Q: How does a binder cover an oily patch when charged side chains crowd its edges? That is the problem at this site on the delta subunit of methyl-viologen-reducing hydrogenase from Desulfofervidus auxilii.

The target sequence is: MKKLVIFFCQNLSYKKEEIFKVLDFPSEISIRLIPIPCSAEISVGLLLKILETDLDAIFILTCPETSCQSGEGSIRAKKRVEYTQEILEELGLGKDRLVMFEVDDSENLQQIGRNIKKKCLSIT

The starting minibinder, 73 residues long, is: NEEDEELFEMLLGMSAPAVLRKLIRLIWNFIERIEDDGDDDDDEDEYIKEARKFVRKLKKLLKLVAKKRKEEQ

This is the structural model for those sequences.
Amino acid sequence: MKKLVIFFCQNLSYKKEEIFKVLDFPSEISIRLIPIPCSAEISVGLLLKILETDLDAIFILTCPETSCQSGEGSIRAKKRVEYTQEILEELGLGKDRLVMFEVDDSENLQQIGRNIKKKCLSIT
Amino acid sequence: NEEDEELFEMLLGMSAPAVLRKLIRLIWNFIERIEDDGDDDDDEDEYIKEARKFVRKLKKLLKLVAKKRKEEQ
């Protein structure tokens, strides 16, 4: 059983239940879907704390950079995610344990769900 | 150097998953100690440089542990 944390920005036009339904994960994947007011609240320290636990991956669903209501929120989050990915790669864990996606619409969200499922199958 | 030797010996006694968790914890603790100084854009880049130096040191230890385990097989 794979264990995931998925953060999502509350500025997205989706409620938690809608995101869960659209992603449509099989029962073999255990998901904790966590709303955040803005992706800028994600820090390197927080991501590493979560990754230290018995968890397979973190995914982050954020607004596109061009439409972020906080102005710089998704840009700051992207830098922090990229640095955390660098650390994971240095340790040999690979980049797929932490991935950020920009969500444009519901079809894009469905594709993100398929991408997440594929990445989970490749994680050992 | 004595601290690095103690860490090396500790890591040798751990399973591979435990080693990775320990390294993640050490990195997280290090970042927490220095993160308070980098709240604006330029300062955030500065603390990242210090964290990279620390991570490179831990990566070298990880390589030494892996090498030592391979030699002892």

A: It has to suit both chemistries. The target presents nonpolar Leu48, Ile87 and Leu91 and aromatic Tyr83, bordered by acidic Glu52, Asp54, Glu86 and Glu90 and some basic residues. The binder meets them with its second and third helices. Nothing here is measured: the structures are computed, and each effect is judged from a model's assessment of the interface.

Q: Take the best design so far as the baseline. What happens with binder mutations Trp28 to Asp and Ile48 to Val?

A: Predicted affinity is far lower. In the baseline, Trp28 on helix 2 covers target Leu48 and Lys49, while Ile48 on helix 3 meets target Tyr83. The mutant cannot be placed reliably. Lost nonpolar cover is a plausible cause, but either mutation could be responsible.

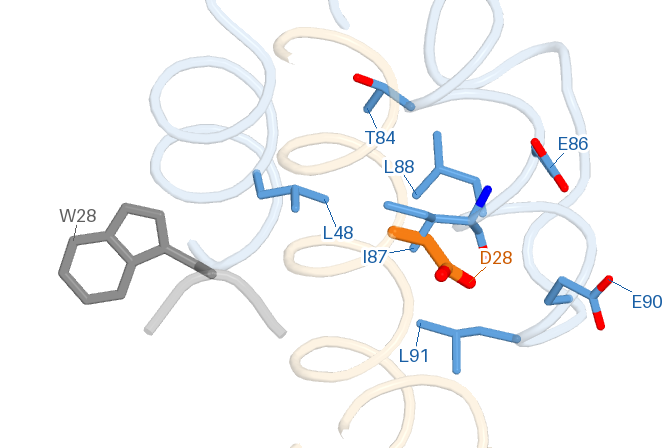
Trp28 to Asp is overlaid on the baseline pose near target Leu48, Ile87 and Leu91, with the old side chain gray, the new one orange and target residues blue. In every panel, a dashed line is a polar contact in that particular model; the text goes by what most predictions agree on, which may be fewer bonds.

Q: What about Ala51 to Lys with Lys59 to Arg?

A: That is a large predicted loss. These helix 3 positions originally touch target Tyr83 and Glu90, respectively. A long, charged lysine may not fit where alanine sits, though without a dependable model of the mutant complex, that remains an inference.

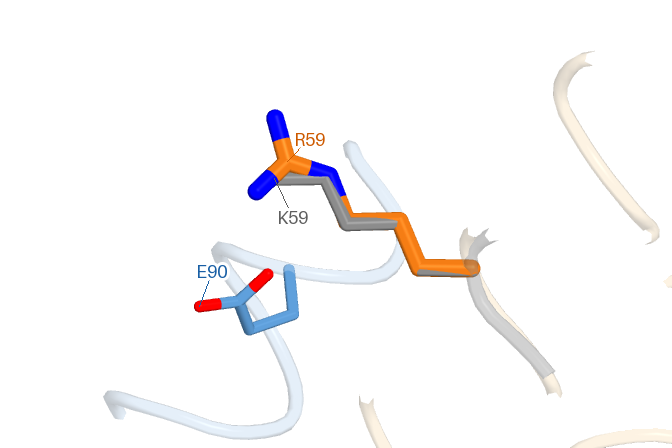
Lys59 to Arg is superimposed on the baseline pose beside target Glu90.

Q: And Arg21 to His with Arg25 to Asn?

A: Computed binding goes down sharply. On helix 2, Arg21 forms a salt bridge with target Asp54, and Arg25 with target Glu52. Shorter, largely neutral replacements would presumably give up that attraction, and no convincing bound arrangement emerges.

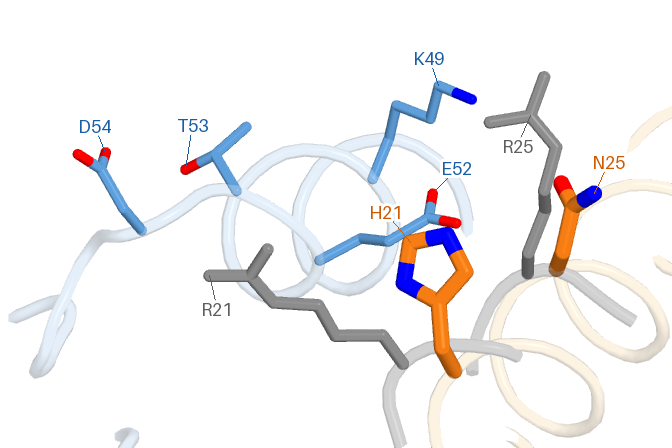
Arg21 to His and Arg25 to Asn appear with target Lys49, Glu52, Thr53 and Asp54.

Q: How do Ile24 to Val, Ile27 to Val and Trp28 to Arg fare?

A: Predicted affinity is about the same, so the baseline stays. Along helix 2, Val24 still meets target Leu48 and Glu52, while Val27 loses target Leu91. Arg28 keeps tryptophan's partners and adds a salt bridge to target Glu52. Elsewhere, binder Arg52 loses a backbone hydrogen bond with target Tyr83. These changes may cancel.

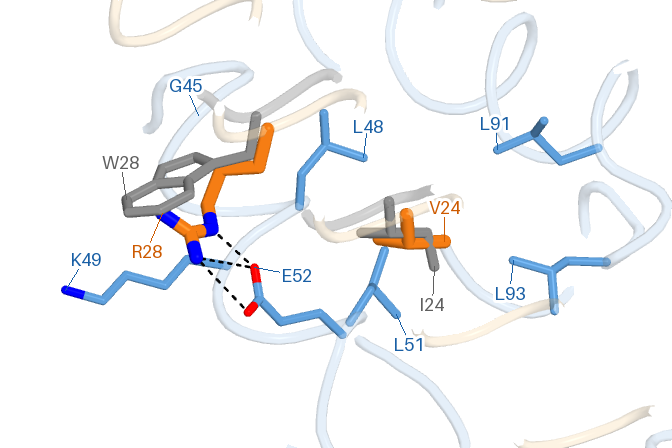
Trp28 to Arg and Ile24 to Val are shown among target Leu48, Lys49, Glu52 and Leu91.

Q: What does Trp28 to Arg do alongside Ile48 to Tyr?

A: This mutant is a better predicted binder and becomes the baseline. Arg28 lies against target Leu48 and Lys49 and pairs with Glu52, so its hydrocarbon stem and charged tip seem suited to this boundary. Tyr48 retains target Tyr83 and also reaches Val44. Neither mutation appears alone, so the credit belongs to the pair.

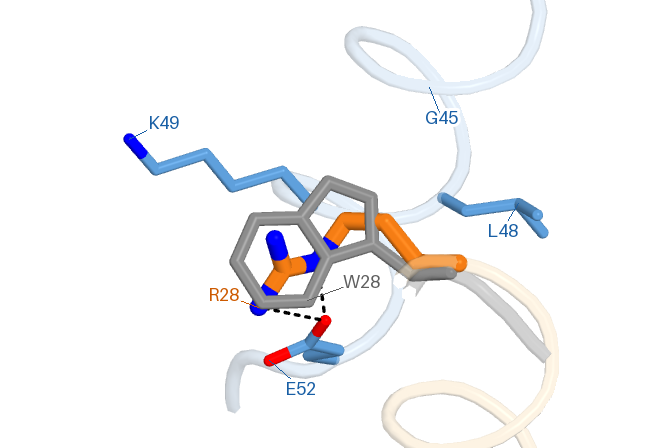
Trp28 to Arg is drawn with target Gly45, Leu48, Lys49 and Glu52.

Q: How about Leu23 to Arg and Asp41 to Arg?

A: Computed binding goes far down. Leu23 on helix 2 normally rests against target Leu91, whereas loop residue Asp41 has no steady partner in this baseline. The mutant's position is uncertain, but putting a charge against leucine is the likelier problem.

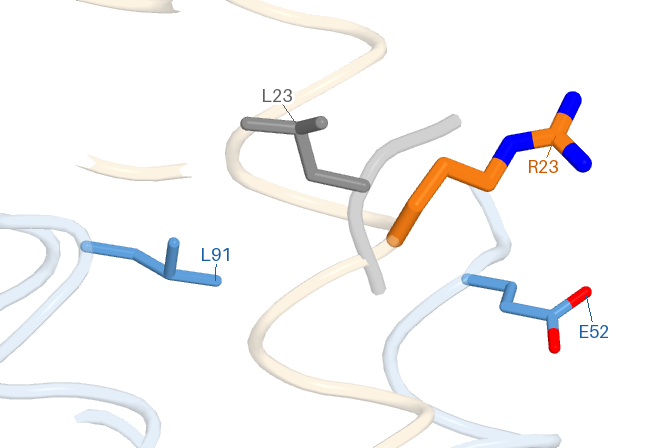
Leu23 to Arg is laid over the baseline pose near target Glu52 and Leu91.

Q: What follows from Ile24 to Glu, Asp41 to Asn and Lys59 to Ile?

A: A large predicted loss, with no trustworthy placement. Ile24 touches target Leu48 and Glu52, so glutamate would face both a nonpolar side chain and a like charge. Ile59 also cannot keep lysine's salt bridge to target Glu90. Either seems more consequential than the loop mutation.

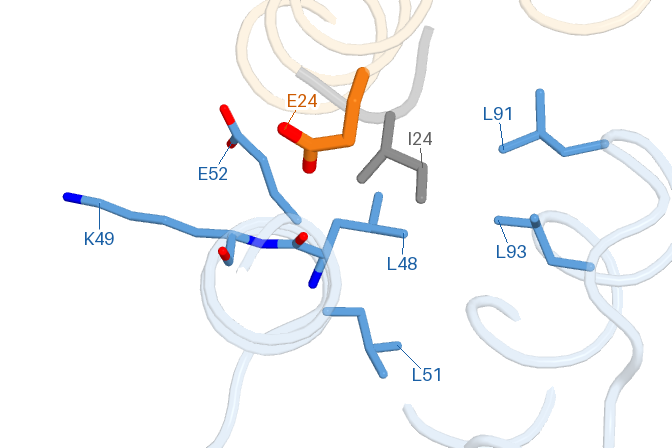
Ile24 to Glu is shown among target Leu48, Leu51, Glu52 and Leu93.

Q: And Val55 to Ala, Lys59 to Asn and Leu62 to Lys?

A: Predicted affinity is higher, and all three helix 3 mutations carry forward. Asn59 trades the salt bridge with target Glu90 for a hydrogen bond to its backbone, and also touches target Leu91. Lys62 hydrogen-bonds to the backbone of Leu91, a residue that Leu62 only grazes. Ala55 makes lighter contact with target Glu90 than valine does. The new backbone bonds may outweigh what is given up, including binder Asp45's salt bridge to target Lys79.

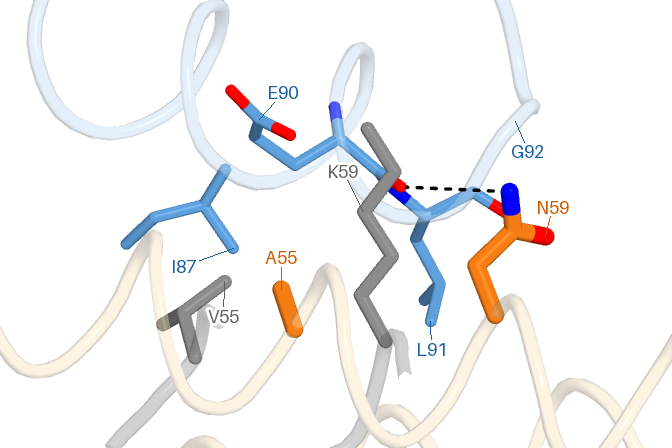
Lys59 to Asn and Val55 to Ala appear beside target Ile87, Glu90, Leu91 and Gly92.

Q: What about Arg28 to Glu, Glu44 to Ile and Ala51 to Leu?

A: The mutant is a much poorer predicted binder. Glu28 still touches target Leu48 and Lys49, but puts a negative charge near Glu52, probably turning attraction into repulsion. On helix 3, Ile44 keeps target Tyr83 but loses the salt bridge to target Arg80, which may also matter. Leu51, like alanine, contacts target Ile87.

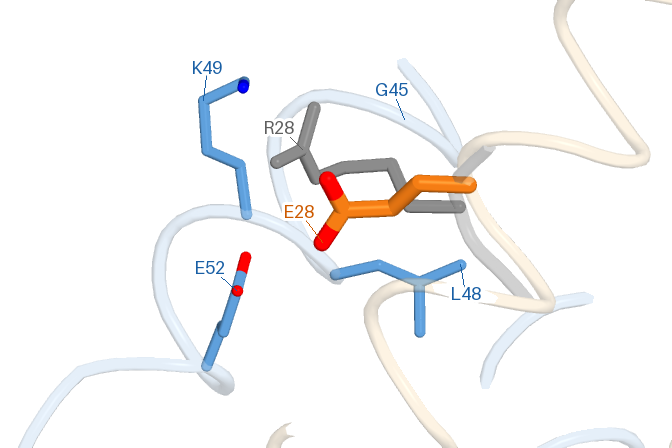
Arg28 to Glu is drawn with target Gly45, Leu48, Lys49 and Glu52.

Q: What happens with Glu9 to Gln, Asp45 to Glu and Lys67 to Ala?

A: Computed binding hardly moves, and the baseline stands. Position 9 on helix 1 and position 67 on helix 3 have no lasting target contact. Glu45, also on helix 3, stays against target Tyr83 but drops aspartate's hydrogen bond, apparently at little cost.

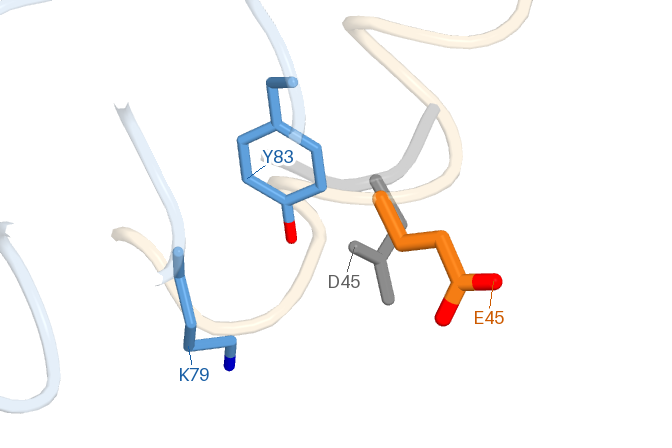
Asp45 to Glu is shown beside target Lys79 and Tyr83.

Q: And Arg25 to His with Ala55 to His?

A: Predicted affinity is essentially unchanged, so neither is kept. His25 replaces the salt bridge to target Glu52 with a hydrogen bond. His55 hydrogen-bonds to target Tyr83 and Glu90 and leans on Ile87. Meanwhile, binder Ile24 loses target Leu51 and binder Ile27 loses target Leu91, perhaps offsetting the new contacts.

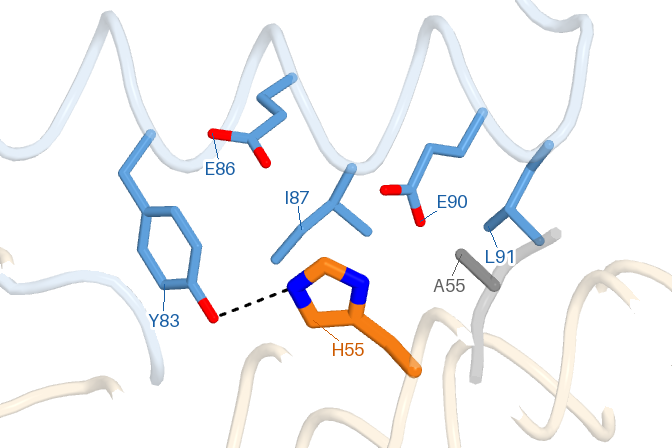
Ala55 to His appears among target Tyr83, Ile87 and Glu90.

Q: What do Lys22 to Arg and Lys70 to Ala do?

A: There is no clear predicted gain or loss, and the baseline remains. Neither position, on helices 2 and 3 respectively, engages the target steadily before or after mutation.

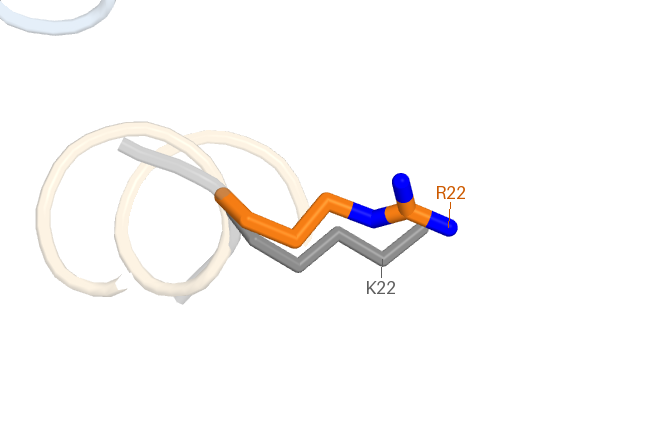
Lys22 to Arg is shown with no target residue near enough to draw.

Q: How about Leu20 to Asn with Ile27 to Val?

A: Computed binding goes up, making this the baseline. Both helix 2 positions keep their partners: target Leu93 for Asn20, and target Ile87 and Leu91 for Val27. Those contacts alone do not explain the result. Nearby, however, binder Arg21 gains a salt bridge to target Asp54, and binder Ile24 reaches target Leu88 and Leu93, suggesting that the helix settles more snugly.

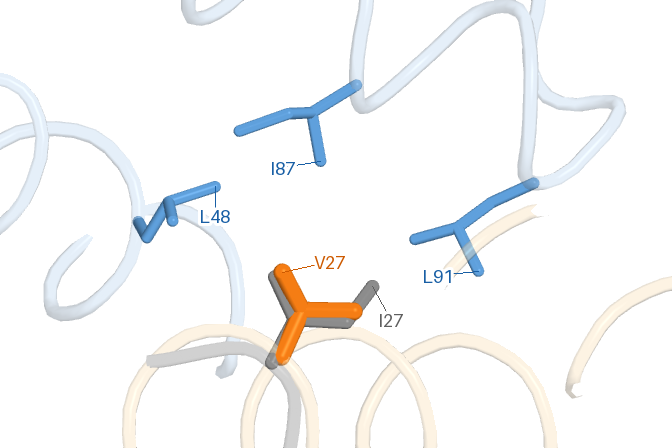
Ile27 to Val is drawn with target Leu48, Ile87 and Leu91.

Q: What comes of Asp39 to Gly, Asp41 to Ser and Asp45 to Glu?

A: It is a comparable predicted binder and is not adopted. Loop positions 39 and 41 make no persistent target contact. Glu45 still touches target Tyr83 but loses aspartate's hydrogen bonds to it and the salt bridge to target Lys79, so those polar links look dispensable.

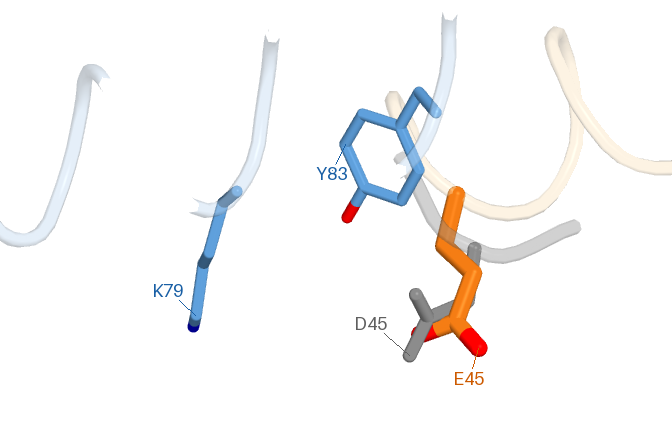
Asp45 to Glu appears next to target Lys79 and Tyr83.

Q: And Tyr48 to Asp, Arg52 to Ser and Ala55 to Gln?

A: Predicted affinity is much lower. In the baseline, Tyr48 covers target Val44 and Tyr83, Arg52 pairs with target Glu86, and Ala55 meets target Leu91. The mutant has no reliable bound structure, but short, polar residues at 48 and 52 plausibly strip helix 3 of both nonpolar cover and charge pairing.

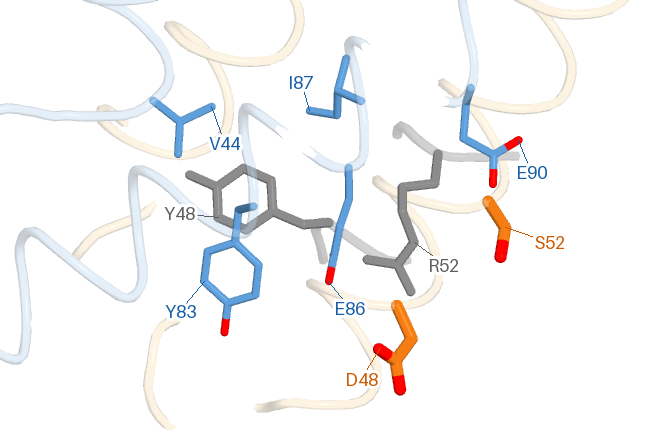
Arg52 to Ser and Tyr48 to Asp are overlaid on the baseline pose near target Val44, Tyr83, Glu86 and Glu90.

Q: How do Arg21 to Thr, Arg28 to Ile and Arg52 to Ile fare?

A: They bring a predicted loss. The arginines' salt bridges to target Asp54, Glu52 and Glu86, respectively, all disappear. Both isoleucines preserve the surface contacts, while Thr21 only brushes target Glu52. Charge pairing therefore seems to matter, and a new bridge from binder Glu32 to target Lys49 apparently cannot compensate.

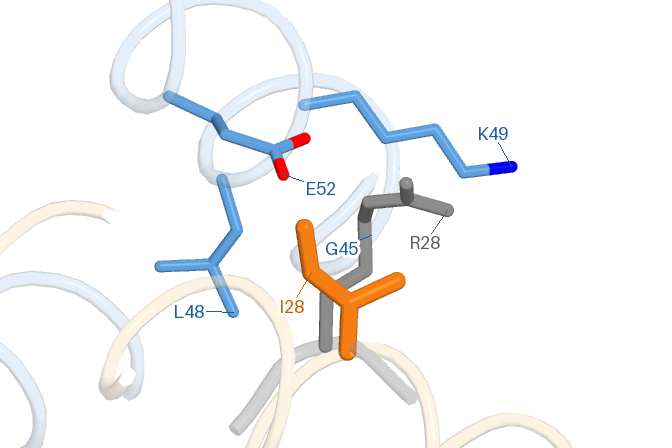
Arg28 to Ile is shown with target Gly45, Leu48, Lys49 and Glu52.

Q: What about Arg25 to His, Asp45 to Tyr and Tyr48 to Met?

A: Computed binding stays about level, leaving the baseline in place. His25 again hydrogen-bonds to target Glu52. Tyr45 gives up aspartate's polar links and merely skims target Tyr83. Met48 spans target Val44 and Tyr83 as tyrosine does, suggesting that nonpolar reach matters more there than an aromatic ring.

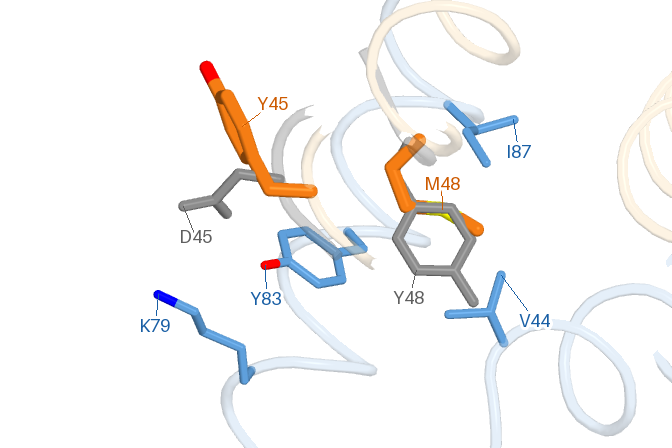
Tyr48 to Met and Asp45 to Tyr appear among target Val44, Lys79, Tyr83 and Ile87.

Q: And Ile24 to Val with Asp45 to Glu?

A: Predicted affinity is similar, so neither carries forward. Val24 retains target Leu48, Leu51 and Glu52 but loses Leu88 and Leu93. Glu45 sheds the polar links and scarcely reaches target Tyr83. A slightly smaller nonpolar residue seems adequate at 24, which cautions against crediting isoleucine's extra contacts for the earlier predicted gain.

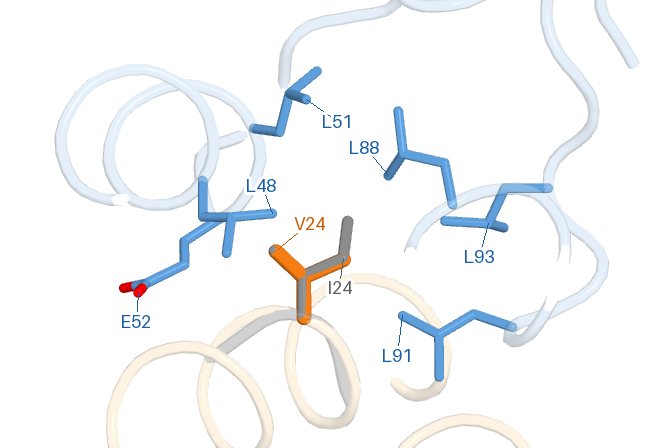
Ile24 to Val is drawn among target Leu48, Leu51, Glu52, Leu88 and Leu93.

Q: Which design is best overall?

A: The one combining Leu20 to Asn, Ile27 to Val, Trp28 to Arg, Ile48 to Tyr, Val55 to Ala, Lys59 to Asn and Leu62 to Lys. Its predicted affinity is far higher than the starting design's, and its interface is modelled with confidence.

Its sequence is: NEEDEELFEMLLGMSAPAVNRKLIRLVRNFIERIEDDGDDDDDEDEYYKEARKFARKLNKLKKLVAKKRKEEQ

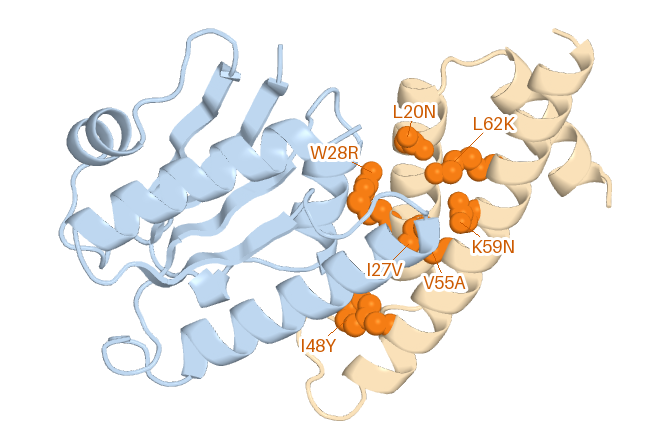
The whole final complex shows the target in pale blue and the binder in pale orange, with side chains that differ from the start as orange spheres.

Q: So what does this target want from a binder?

A: The predictions favor a nonpolar center bordered by positive charge, although grouped mutations leave individual roles inferred. On binder helix 2, that means Leu23 and isoleucine or valine at 24 and 27, facing the target's leucines and Ile87. Arginines at 21 and 28 suit target Asp54 and Glu52, while 25 accepts arginine or histidine.

On helix 3, they favor tyrosine or methionine at 48 against target Val44 and Tyr83, Arg52 beside target Glu86, and Ala55 with Asn59 and Lys62, which bond to the target backbone at Glu90 and Leu91. Binder position 45 tolerates glutamate or tyrosine, and 55 can take histidine.

They argue against charge at binder positions 23 and 24, acids at 28, short side chains at 48, and stripping away the arginines that face the acidic border. Bulk at 51 is also suspect, though it appears only alongside other possible culprits.